Scientist: This site on the tail completion protein of an uncultured Caudovirales phage mixes greasy side chains with acidic ones and exposed backbone. How does a 67-residue minibinder cover the first without stranding the polar groups away from water?

The target is: MAAVTALRATLAAALANASVWSVFSFPPTSVIANSIYIQPDDEYLTFSNQKYDTVGPTANFKIVMIVPMFDNQANLADIEEFMVAVVNKLADSTLNYRVSNMSAPVVLGLEQGQMLSAELSVSIVTEWS

The starting binder is: SAERRFARRQADRLVEAYQSGRISEEEAVRKFGYMRGSPFPLLSQAFDEAFRENGLYDEFMEEIRRQ

Here is the predicted structure of the unmutated complex.
């Protein structure tokens, strides 16, 4: 059963916005501006350990958001607004999700210019059959 | 639309960064060139529109051609 693979694909579809950003469900060789990368988190699956738990394991994802960096003063608003847009996409989805935290943004120095990157931690309940 | 606002906001931030003196003209021209080359028309259009509305477009396009 590829339940987690299907979940990762559903998450990518839920975050899609083909007019303004790219979504990739895999780690990139290089990043581009206005993109989302969906990566398994360190503890990919978290199990309940309850014998009678009818809920499947939680799948943990790291959603990496990339925005262009124009100066050091305005960049937080851009990544914060991207985070809000991503969370709104999740809220409009059918996924049983929980957002736990956002990492501190980091600057990526790339050939095409600097980017600002942050990670949103999302947990999604899987169905266990 | 939320997509147009997203694109225009990024464009407005680059204009503001340049006009406030927080980044140099050389840096602003490079970032404008990158963003207007976006594969997403809403993004490239937003940057062209924002720079036209602020009287920067012709100058920046000339600087890009010099490079």

Colleague: We can follow changes to the binder, comparing each trial with the parent, the best design so far. All structures and binding outcomes here are computed, not measured.

Scientist: Start with Q10R. The binder's Q10 hydrogen-bonds to target N34 and touches P68.

Colleague: It ranks far worse, and the model cannot place the binder reliably. Arginine is longer and charged, so it probably fits poorly where a neutral amide sits.

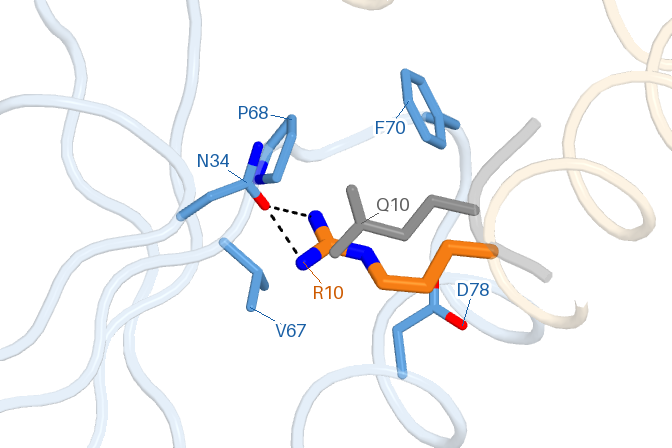
Q10R near target N34, P68 and F70, with the old side chain gray, the new one orange and target residues blue. Throughout, dashed lines are the polar contacts of just the one model drawn; the description keeps to bonds found in a majority of the models.

Scientist: What about K31F? That lysine lies against target F70 and hydrogen-bonds to the backbone of M69 and F70.

Colleague: Predicted affinity is lower, with no dependable binding geometry. A bulky ring may be hard to accommodate beside target F70.

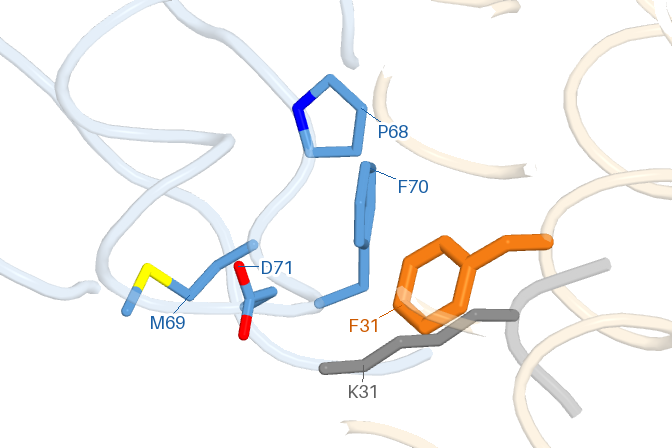
K31F beside target M69 and F70.

Scientist: And E3N? Early in the binder's first helix, E3 hydrogen-bonds to target N17 and touches S19 and V20.

Colleague: The modelled interface improves, so this becomes the parent. Asparagine retains the bond to target N17 and the contact with V20. A shorter, neutral group may suit this uncharged loop better.

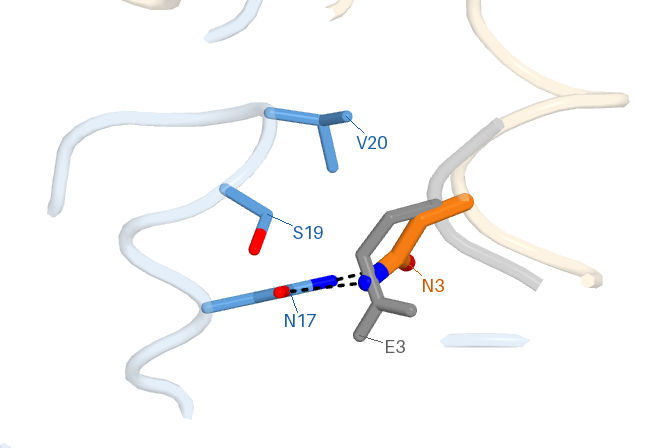
E3N with target N17, S19 and V20.

Scientist: Back in the second helix, K31P replaces the lysine that touches target F70 and bonds to its backbone.

Colleague: That ranks far better and is carried forward. Proline still touches target F70, without the hydrogen bond. The binder's first helix also shifts its contacts: F6 gains target E81, Q10 trades P68 for D78, and R13 gains A74. A compact, rigid residue may let the binder settle differently, though the contacts don't fully explain so large a gain.

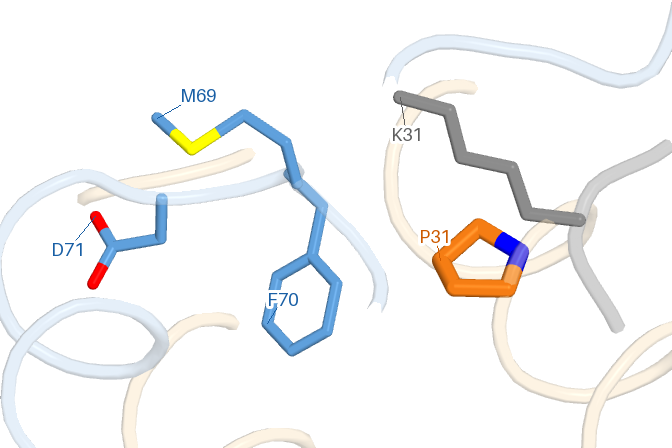
K31P near target M69, F70 and D71.

Scientist: What does F6I do? The binder's F6 nestles among target V20, W21, E81, F82 and A85.

Colleague: The change is computed to be strongly unfavorable, leaving the binder's placement uncertain. Isoleucine is hydrophobic too, but probably cannot fill the space as a flat ring does.

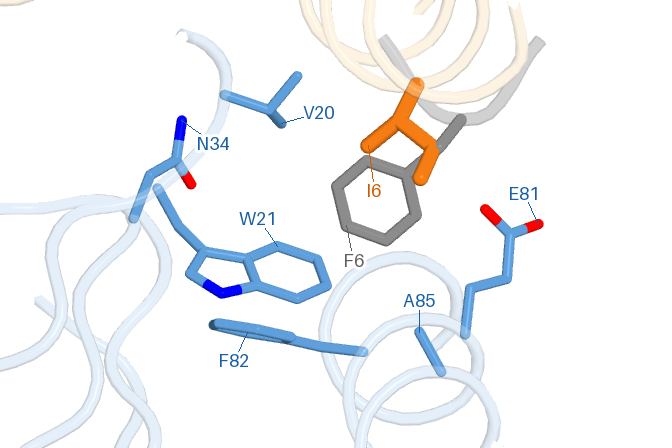
F6I among target V20, W21, E81, F82 and A85.

Scientist: Along that helix, R9 forms a salt bridge with target E81. How does R9F fare?

Colleague: The modelled interface deteriorates sharply. The ring touches target A77 and E81 but cannot pair with a charge, and the binder's R13 loses its salt bridges to D78 and E81. This acidic helix seems to need positive partners.

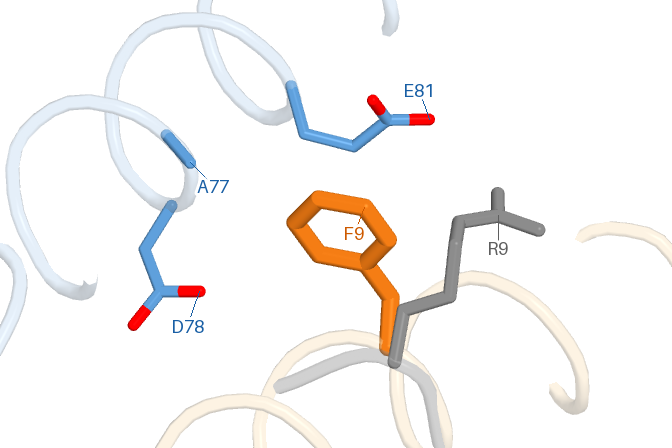
R9F facing target A77, D78 and E81.

Scientist: Take F40L+L42R. The binder's loop residue F40 covers target A18 through S22, while L42, in the third helix, touches S19 and V20.

Colleague: Predicted affinity is higher, and both changes join the parent. L40 touches just target V20 and W21, while binder R42 and L43 now form backbone-to-backbone hydrogen bonds with S19. Binder N3 loses its earlier contacts with target N17 and V20. The backbone pairing may explain the gain, but neither change can be credited alone.

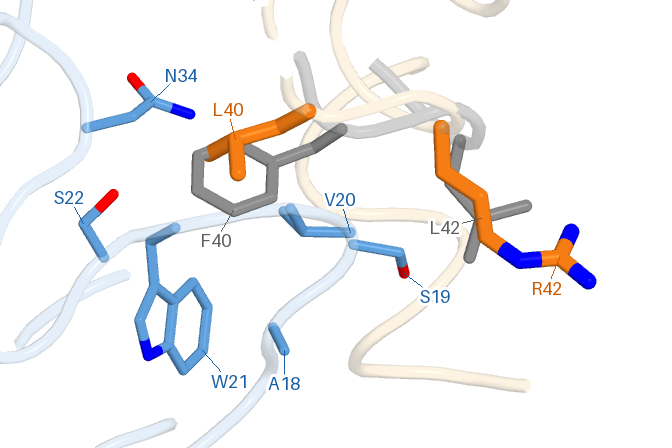
F40L+L42R along target A18 through S22.

Scientist: How about M35Q+E63L? M35 rests on target P68, and E63, in the binder's fourth helix, has no lasting target contact.

Colleague: Together they rank far worse, and no reliable arrangement emerges. A polar amide may be a poor cover for the target's proline, though E63L could also disturb the binder itself.

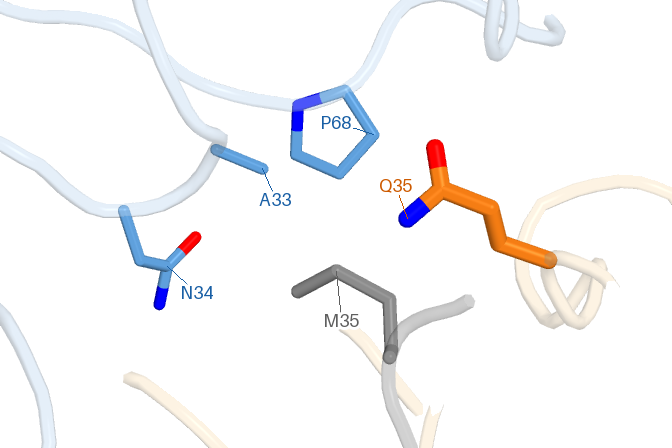
M35Q near target A33, N34 and P68, with the variant laid onto the earlier design's pose.

Scientist: Next is I23L, in a binder loop, where isoleucine touches target F70.

Colleague: Predicted affinity is essentially unchanged, and the parent stays. Leucine makes the same contact, suggesting that either branching pattern can serve.

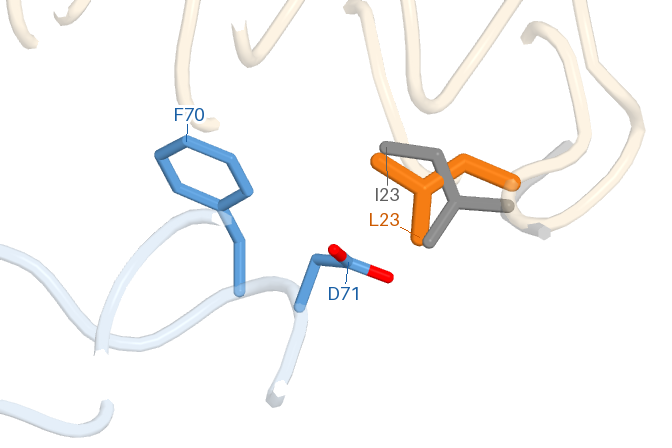
I23L beside target F70 and D71.

Scientist: And Y34H? The binder's Y34 hydrogen-bonds to the backbone of target A33 and lies against A33 and M115.

Colleague: This one is computed to be unfavorable. Histidine only grazes those residues and loses the bond, probably because it lacks tyrosine's reach.

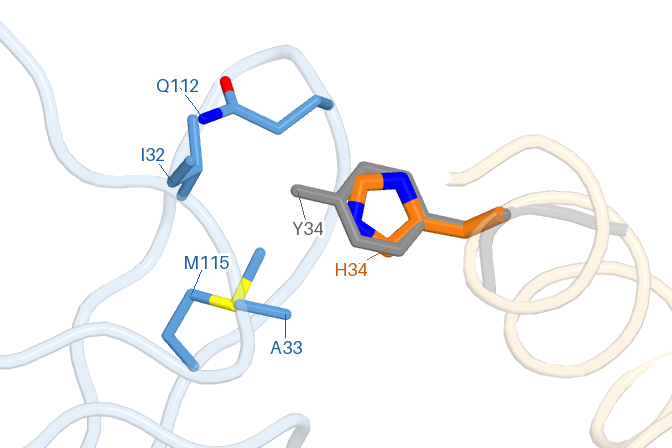
Y34H near target A33, Q112 and M115.

Scientist: What happens with F6I in the current parent, where F6 contacts target V20, W21, E81 and F82?

Colleague: Again, predicted affinity is much lower. Isoleucine reaches target V20 and F82 but misses W21 and E81. Binder Y34 also loses its hydrogen bond to target A33, and R42 and L43 lose theirs to S19. A poor fit here apparently unsettles distant contacts.

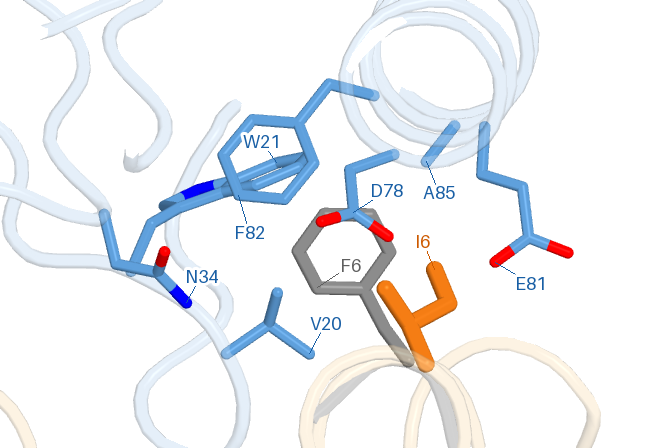
F6I in the later parent, near target V20, W21, E81 and F82.

Scientist: Consider R22T. This binder loop arginine forms a salt bridge with target D71 and touches Q73.

Colleague: It ranks far below the parent, with the docking left in doubt. Short, neutral threonine cannot make that salt bridge, which is the likely cost.

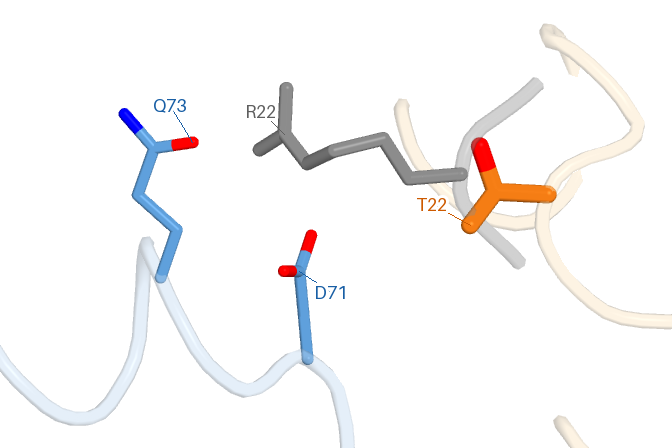
R22T opposite target D71 and Q73.

Scientist: What of F6A, replacing the ring between target V20, W21, E81 and F82 with a methyl group?

Colleague: That is computed to be highly unfavorable, and the model finds no trustworthy placement. Alanine presumably leaves the hydrophobic space empty.

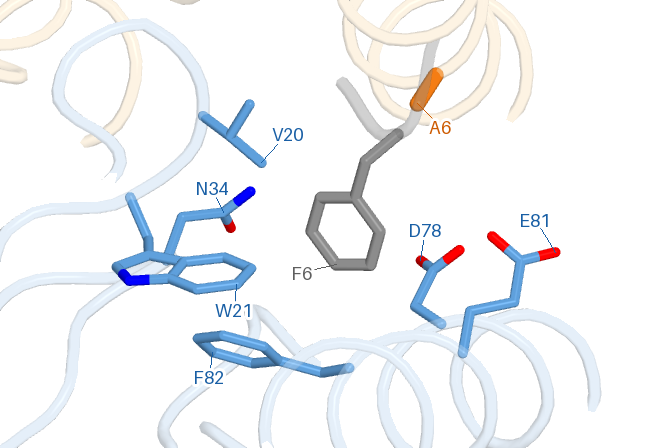
F6A near target V20, W21, E81 and F82.

Scientist: Then F6H+R42Y? F6 has those same partners, and R42 touches target S19 and pairs with its backbone.

Colleague: The modelled interface deteriorates greatly. Histidine merely brushes target V20 and E81, and Y42 holds no consistent contact. New contacts elsewhere, including binder R13 with target F70, do not compensate. A smaller, polar ring failing here would fit the other position 6 results, but R42Y may share the responsibility.

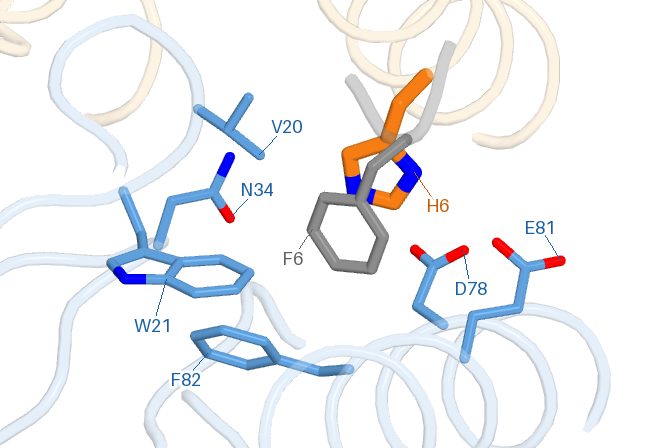
F6H near target V20, W21, E81 and F82.

Scientist: How does P31Q+L40H compare? The binder's P31 touches target F70, and L40 touches V20 and W21.

Colleague: They rank about level with the parent, which is retained. Q31 still touches target F70. H40 keeps leucine's partners, adds N34, and hydrogen-bonds to the side chain and backbone of S22, while binder N3 bonds to target N17 and S19. These bonds may only repay the cost of shedding water, or the two changes may offset each other.

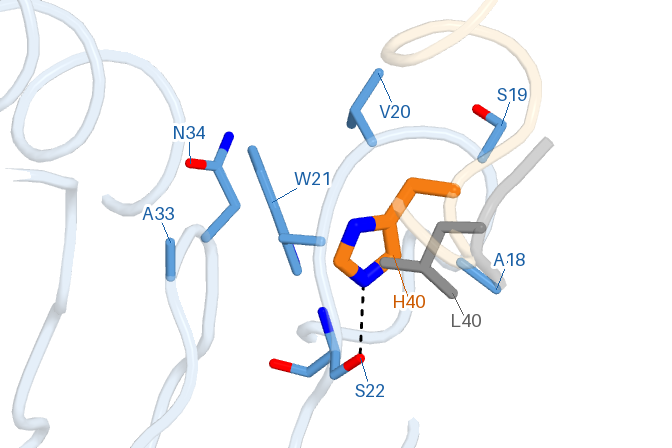
L40H, from P31Q+L40H, near target V20, W21, S22 and N34.

Scientist: And L40H+E53D? L40 again starts against target V20 and W21, while E53, in the binder's third helix, has no persistent partner on the target.

Colleague: Predicted affinity hardly moves, so the parent stands. H40 and N3 make the same new hydrogen bonds, but binder L43 loses its backbone bond to target S19, and D53 stays clear of the target. Extra hydrogen bonds evidently need not raise a design's rank.

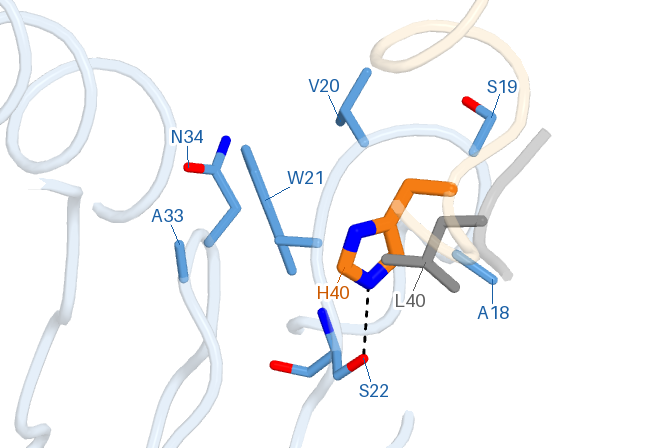
L40H, from L40H+E53D, near target S19, V20, W21, S22 and N34.

Scientist: Which design comes out best overall?

Colleague: The one carrying E3N+K31P+F40L+L42R. It ranks far better than the start, and its interface is predicted with confidence.

Its sequence is: SANRRFARRQADRLVEAYQSGRISEEEAVRPFGYMRGSPLPRLSQAFDEAFRENGLYDEFMEEIRRQ

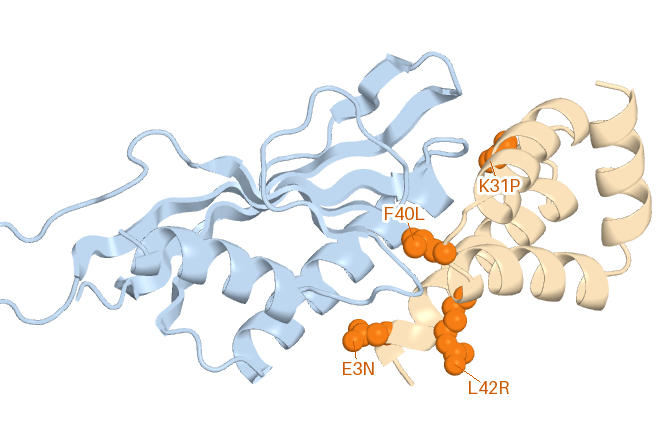
The final complex, with the target pale blue, the binder pale orange and side chains that differ from the start as orange spheres.

Scientist: So what does this target want from a binder?

Colleague: The predictions favor phenylalanine at binder position 6, against target V20, W21 and F82. They favor positive charges facing the target's acids: R9 at E81, R13 at D78 and E81, and R22 at D71, although R13 itself is never varied. Binder Q10 offers a neutral amide to target N34, and Y34 has the reach to bond with the backbone of A33.

Around target F70, they favor isoleucine or leucine at binder position 23 and proline at 31, where glutamine also holds level alongside L40H. Methionine at 35 covers target P68, though the evidence comes from a paired change. Along the target's N17 to S22 stretch, they favor asparagine at binder position 3, and leucine at 40 together with arginine at 42, with backbone pairing to S19. Histidine at 40 appears tolerated.

The things to avoid in the binder are smaller side chains at 6 or 34, arginine at 10, a bulky aromatic at 31, and loss of the charge at 9 or 22.